Nanobody mutations against a GIY-YIG domain-containing protein

The target is a GIY-YIG domain-containing protein. The site in question combines a helical face, a neighbouring strand with the loop that follows it, and the C-terminal stretch of the chain, offering both hydrophobic side chains and backbone groups for hydrogen bonding. All structures and outcomes described here come from computation, not measurement.

Target sequence: MKGSYVLIIEMDREMEIEVGRLGPIIFKKGYYLYVGSAMNGLEARISRHLSKDKKMRWHVDYILGIGKIVDIYIKPHERVECLIAEKLSRIFDSIPKFGSSDCKCRSHLFYSRNLKQAKDTLSSLGLMRGMFLNR

Starting nanobody sequence: QVQLVESGGGLVQPGGRLRLSCAASGFTGIILFMQWYRQSPGTERELVAAILVATGITDYGDSVKGRFTISRDNAKTTVYLEMNSLKPEDTATYYCSAIDERGRYWGRGTQVTVSS

Folding the sequences together gives this model.
Amino acid sequence: MKGSYVLIIEMDREMEIEVGRLGPIIFKKGYYLYVGSAMNGLEARISRHLSKDKKMRWHVDYILGIGKIVDIYIKPHERVECLIAEKLSRIFDSIPKFGSSDCKCRSHLFYSRNLKQAKDTLSSLGLMRGMFLNR
Amino acid sequence: QVQLVESGGGLVQPGGRLRLSCAASGFTGIILFMQWYRQSPGTERELVAAILVATGITDYGDSVKGRFTISRDNAKTTVYLEMNSLKPEDTATYYCSAIDERGRYWGRGTQVTVSS
């Protein structure tokens, strides 16, 4: 199955980590919205993000090492990650160049202090809530 | 075409248990998620349980964690919700939902009433 998705990732404390070529990034306590697509296997891609036993491959793997997925939103069939990222950039602060090396978007990672606002925004963009992994 | 048919609802006393079933038919592709929602009058529909069909990974809402279990029958296209230690606040219409490549589908719902 093809599609685009957004992970809501909770950081329970502020941490600084090295994110590959991006160098050191300070991740604040709160919620991060990661936008991605999987045009060859949305099921496998989501399962990989949920797995803790994987090789570091993408920028998102670094934050998933220190944070946890608390919600998953999806847009099946459509490759719209850059459109979603553009819309989120008008509402939320972003981590520049995160996850966007192969598109014109400035970032695919966004920050929200408020989980409810993050969820409501994703629903208003027409994404469907697929799963929650925490409260 | 696509149908989700819930069954197993009913009237039960507090502390009781029920097993809901959702039979899925008419899907031509992969089902990504199957889910149980519930709704009481005057409230929004609440996601109660979800399963990622390909891997069997599950999760639950806080209000039902430890009491409810979502599962699937690999030999059939049926999803279950085992509900234990039922409380009056679990009274709701329970809806099965599925998400595939074309979008989200809803069943018609089954009523669960927990009352002494």

Residues are numbered sequentially along each chain, not by an antibody scheme. At the start, the binder's CDR1 places Leu32 and Phe33 against the target's helix and strands, while Gln35 hydrogen-bonds to the target backbone. CDR2 meets the helix and the C-terminal stretch, and CDR3 rests on target Ile74 and Met128. Each mutant is made from the current lead and compared with it, beginning with this design.

Mutant 1. F33H, in CDR1, is predicted to bind far worse. Binder Phe33 lies against target Ile46, Ile74, Gly130 and Met131, whereas the histidine mutant cannot be placed reliably on the target. Histidine keeps a flat ring but is smaller and more polar, which probably suits this hydrophobic patch poorly.

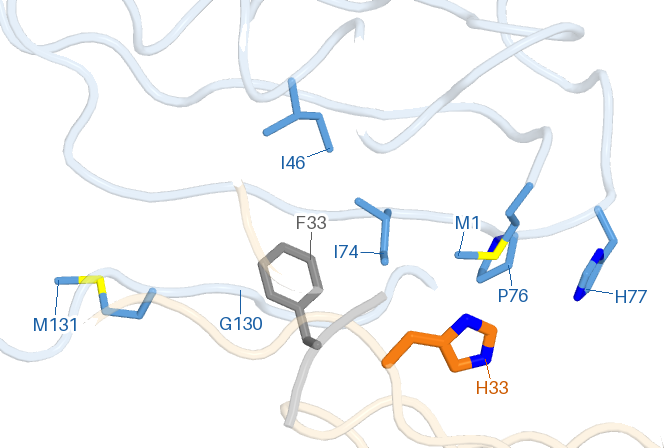
F33H, with the old side chain in gray, the new one in orange and target residues, including Ile46, Ile74 and Met131, in blue. Throughout, dashed lines are the polar contacts of just the one model drawn; the description keeps to bonds found in a majority of the models.

Mutant 2. I30A and F33Y together, both in CDR1, are computed to be unfavorable. Binder Ile30 only grazes target Met1 and Glu43, while Phe33 fills the hydrophobic patch, and the mutant yields no dependable model of the complex. Tyrosine's hydroxyl may be hard to accommodate among nonpolar side chains, but the effects of the two mutations cannot be separated.

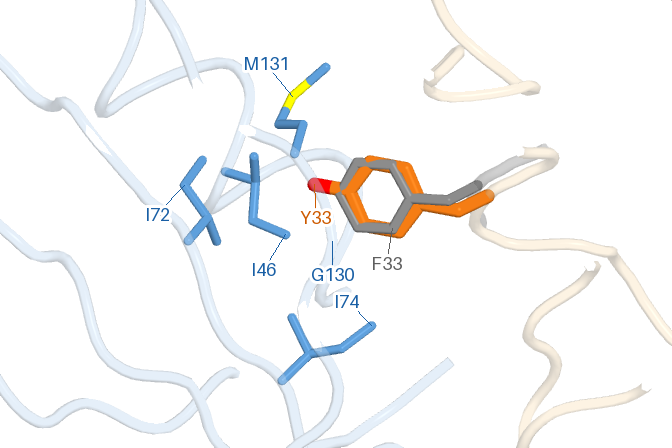
F33Y beside target Ile46, Ile72, Ile74, Gly130 and Met131.

Mutant 3. With R104Q, in CDR3, predicted binding is about the same, and the current lead stays. Binder Arg104 rests on target Met128 and hydrogen-bonds to the backbone of Arg129. Glutamine keeps the packing and loses the hydrogen bond, suggesting that neither that bond nor the positive charge adds much on balance.

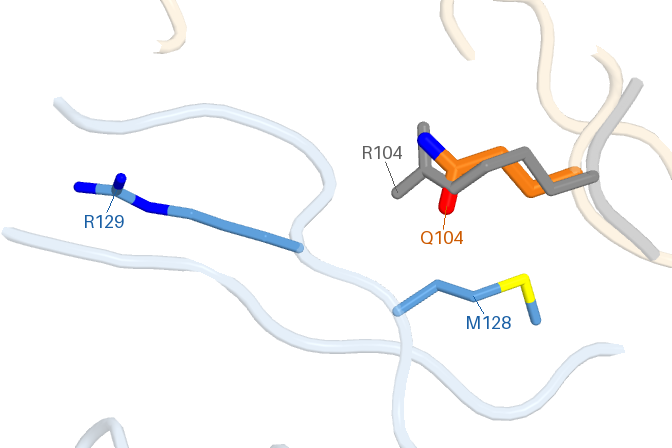
R104Q beside target Met128 and Arg129.

Mutant 4. Q35L in CDR1, combined with A50W in CDR2, is predicted to bind much worse. Binder Gln35 hydrogen-bonds to the backbone of target Arg129 and Gly130, and binder Ala50 sits against target Met131. The mutant's position on the target is uncertain. Leucine's side chain cannot make those bonds and tryptophan may overfill the alanine's space, so either or both could be responsible.

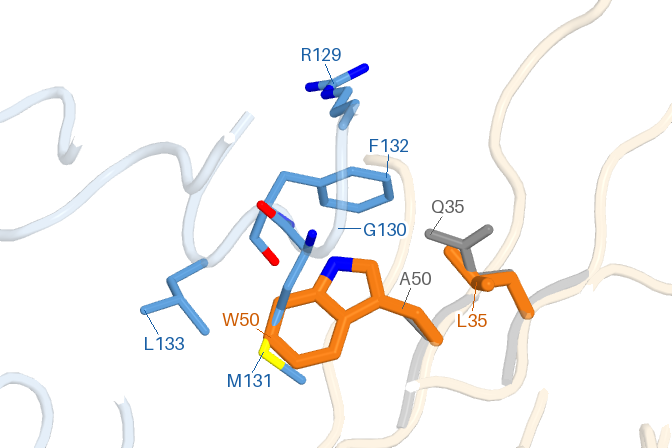
Q35L and A50W laid onto the earlier design's pose, with target Arg129 through Leu133.

Mutant 5. The CDR3 mutation G103R is computed to be strongly unfavorable. Binder Gly103 makes only marginal contact with target Met128, and no reliable complex emerges with arginine, so the contacts do not explain the size of the loss. A long, charged side chain may fit badly at this point in the loop.

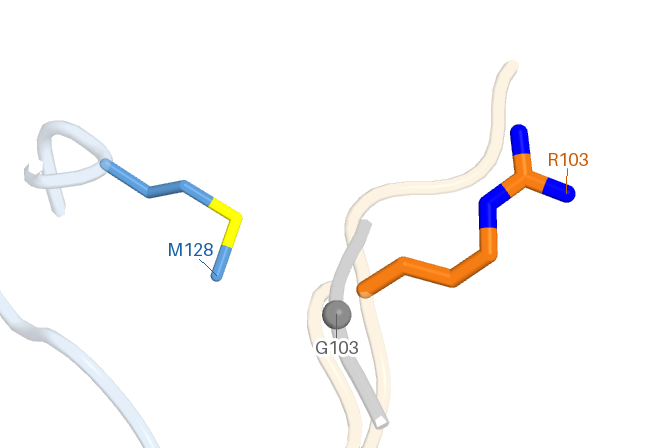
G103R near target Met128.

Mutant 6. L32N, in CDR1, is predicted to bind far worse. Binder Leu32 nestles among target Met1, Leu42, Glu43 and Ile74, and the asparagine mutant has no well-defined binding mode. The two side chains are similar in size, so the likely problem is a polar amide in largely nonpolar surroundings.

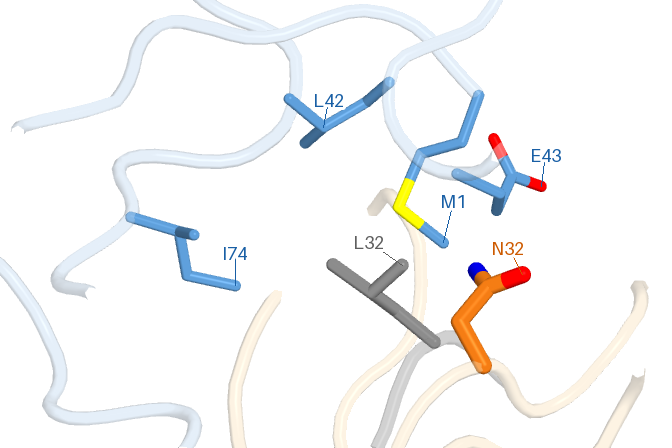
L32N laid onto the earlier design's pose, with target Met1, Leu42, Glu43 and Ile74.

Mutant 7. I30M, in CDR1, is computed to be roughly neutral and is not carried forward. Methionine brushes target Met1 and Glu43 just as isoleucine does. Elsewhere, binder Leu52 comes to rest on target Ser47 without evident benefit. Exchanging one sizeable hydrophobic residue for another seems to matter little at this edge of the interface.

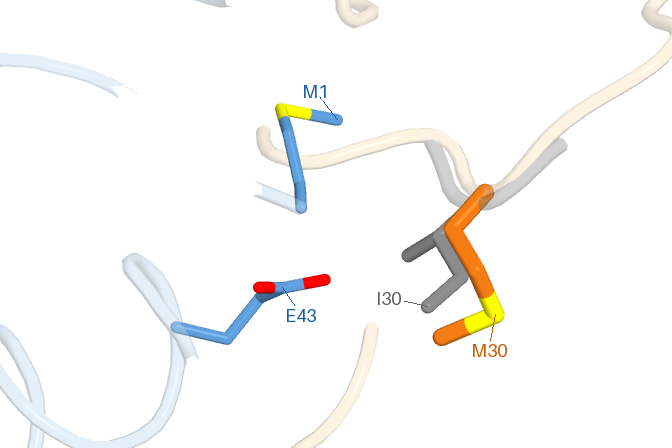
I30M near target Met1 and Glu43.

Mutant 8. The CDR1 mutation F33T is predicted to bind much worse. It removes the ring that contacts target Ile46, Ile74, Gly130 and Met131, and no trustworthy arrangement takes its place. Threonine is short and partly polar, and probably cannot span the patch.

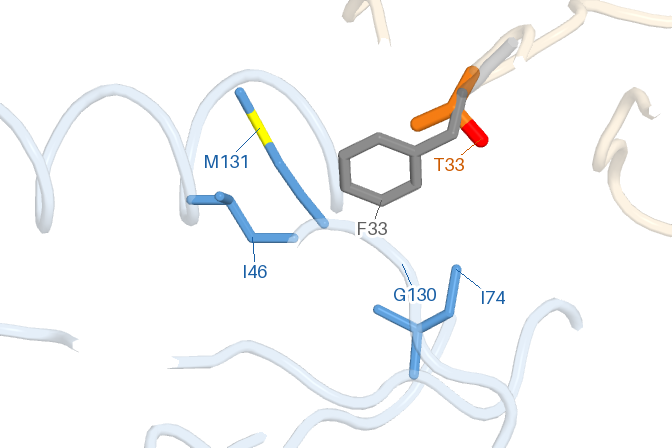
F33T with target Ile46, Ile74, Gly130 and Met131.

Mutant 9. R104W, in CDR3, is computed to be unfavorable. Binder Arg104 contacts target Met128 and the Arg129 backbone, while the mutant's contacts cannot be assigned with confidence. Since glutamine gives up the charge and the hydrogen bond at no apparent cost, tryptophan's rigid bulk is the likelier cause.

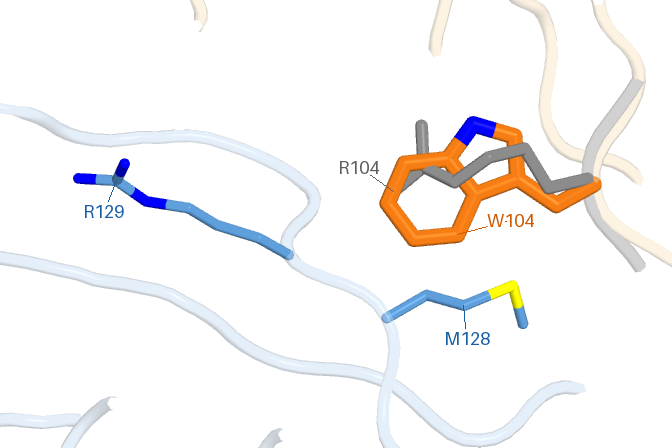
R104W laid onto the earlier design's pose, with target Met128 and Arg129.

Mutant 10. With L32P in CDR1 and I57S in CDR2, the nanobody is predicted to bind far worse. Binder Leu32 covers target Met1, Leu42, Glu43 and Ile74, and binder Ile57 leans on target Leu50. The mutant gives no credible complex. Proline may distort CDR1 as well as reduce its packing, and serine removes hydrophobic surface, but their shares of the loss are unknown.

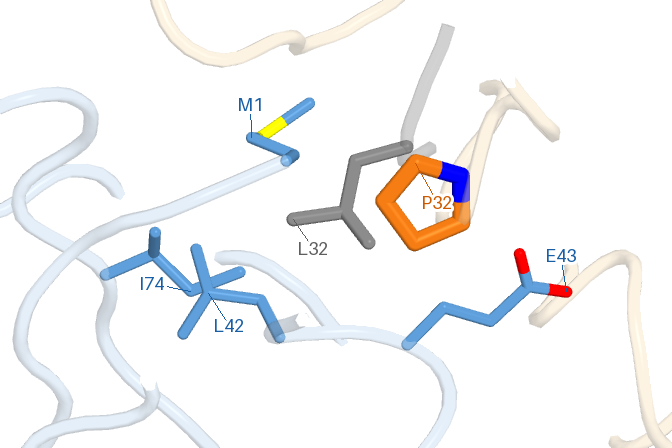
L32P with target Met1, Leu42, Glu43 and Ile74.

Mutant 11. I57A, in CDR2, is predicted to bind worse. Isoleucine reaches Leu50 on the target helix, and with alanine the binder's placement becomes uncertain. A methyl group is presumably too short to keep that contact, which suggests that this hydrophobic pairing matters in itself.

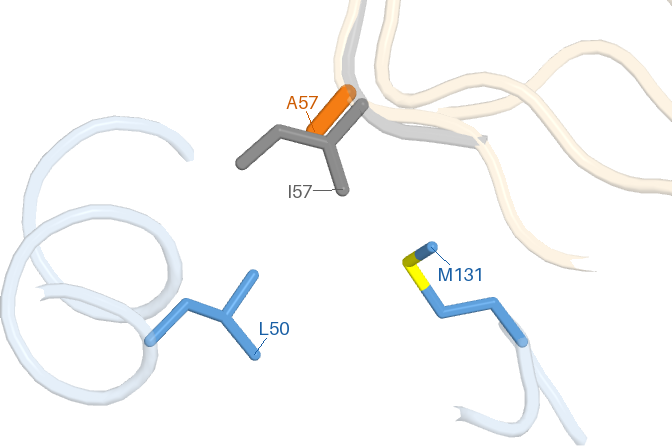
I57A near target Leu50 and Met131.

Mutant 12. F33A, in CDR1, is computed to be highly unfavorable. Only a methyl group remains where the ring meets target Ile46, Ile74, Gly130 and Met131, and the complex is no longer modelled reliably. Alanine adds no polar group, so the patch appears to need size as well as hydrophobicity.

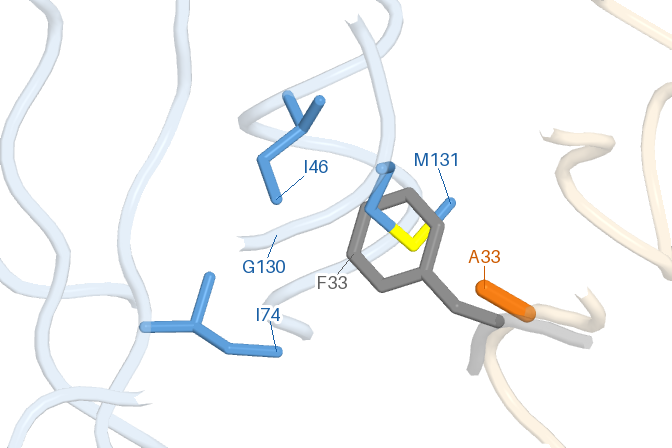
F33A with target Ile46, Ile74, Gly130 and Met131.

Mutant 13. I30G in CDR1, paired with R104Q in CDR3, is predicted to bind better, and both mutations enter the current lead. Binder Gly30 still grazes target Met1 but no longer reaches Glu43. Binder Gln104 stays against target Met128 without the hydrogen bond to Arg129. Because R104Q alone is neutral, the gain probably comes from I30G or from the combination. No new contact explains it, although glycine may let CDR1 settle more comfortably.

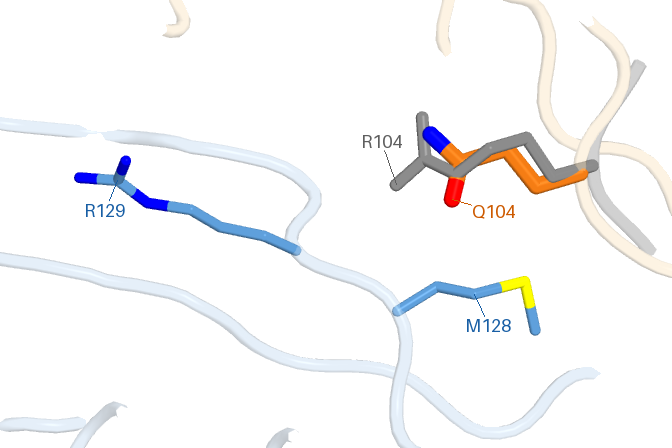
R104Q with target Met128 and Arg129.

Mutant 14. D100G, in CDR3, is computed to be favorable and is carried forward. Aspartate and glycine both make only glancing contact with target Met1 and Pro76. Elsewhere, binder Asp62 gains a hydrogen bond to target Asn134, while binder Ile99 loses its contact with target Ile74. This trade does not clearly account for the gain, which may reflect a freer loop or the removal of a charge near nonpolar residues.

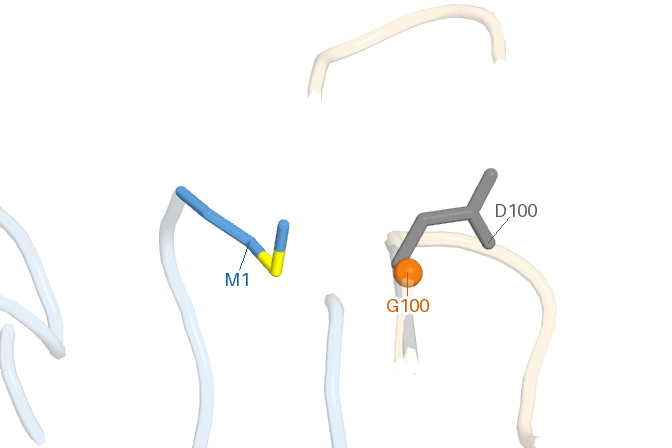
D100G near target Met1.

Mutant 15. The CDR3 mutant G103V is predicted to bind better and becomes the current lead. Valine, like glycine, hardly meets target Met128, but the loop around it engages more closely. Binder Ile99 regains target Ile74, the backbone of binder Gly100 hydrogen-bonds to target His77, and binder Arg102 settles against that histidine. The bond from binder Asp62 to target Asn134 is lost. Compact, branched valine may steady a useful loop shape in a way arginine does not, though arginine was tested in the starting background.

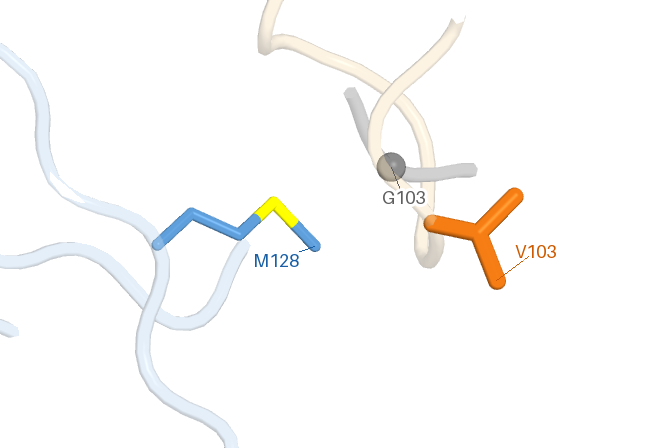
G103V near target Met128.

Mutant 16. G30L in CDR1 and V103G in CDR3 are together computed to be strongly unfavorable, and neither is kept. Binder Leu30 brushes target Glu43 as well as Met1, and binder position 103 remains marginal to target Met128. Binder Glu101 gains contact with target Met1, but binder Gly100 and Arg102 both release target His77, and Arg102 loses a salt bridge to target Glu78. This fits the idea that valine organizes CDR3, although renewed bulk at position 30 may also contribute.

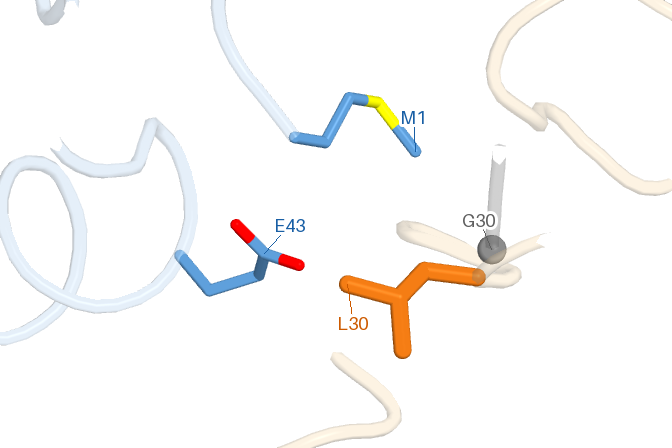
G30L near target Met1 and Glu43.

The best design overall is mutant 15, which carries I30G, D100G, G103V and R104Q. It is predicted to bind far better than the starting nanobody, and its interface is modelled with confidence.

Final nanobody sequence: QVQLVESGGGLVQPGGRLRLSCAASGFTGGILFMQWYRQSPGTERELVAAILVATGITDYGDSVKGRFTISRDNAKTTVYLEMNSLKPEDTATYYCSAIGERVQYWGRGTQVTVSS

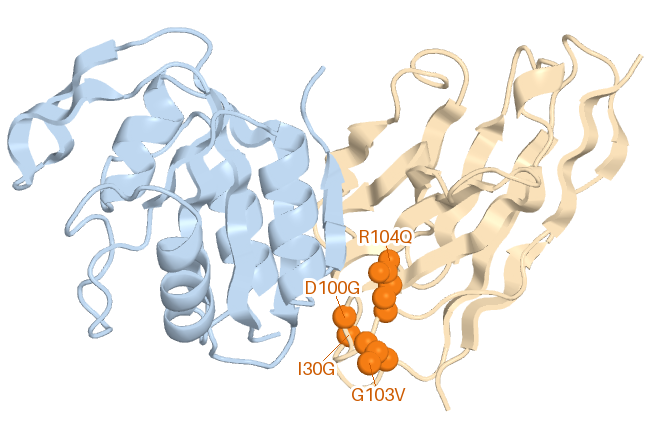
The whole final complex, with the target in pale blue, the binder in pale orange and the side chains that differ from the start as orange spheres.

The predictions favor a binder with a well-filled hydrophobic center. Binder Leu32 and Phe33 cover the surface around target Ile46 and Ile74, with an aliphatic side chain preferred at position 32 and a nonpolar aromatic ring at 33. Binder position 57 appears to need a hydrophobic side chain long enough to reach target Leu50. Binder Gln35, which bonds to the target backbone, and the small Ala50 against target Met131 are best kept, though they were changed only as a pair. Binder Leu47, Ala54, Asp59 and Ile99 add contacts that remain untested. So does binder Asp62, whose salt bridge partner, target Arg135, also lies close to the like charge of binder Lys65.

Around that center, the predicted gains involve positions that scarcely touch the target and probably act through loop shape. The models favor glycine at binder positions 30 and 100 and valine at 103, with glutamine tolerated at 104. In this combination, CDR3 engages target His77 and Glu78 through the Gly100 backbone and Arg102. The predictions argue against polar or smaller residues at binder positions 32 and 33, a shortened side chain at 57, arginine at 103 and tryptophan at 104.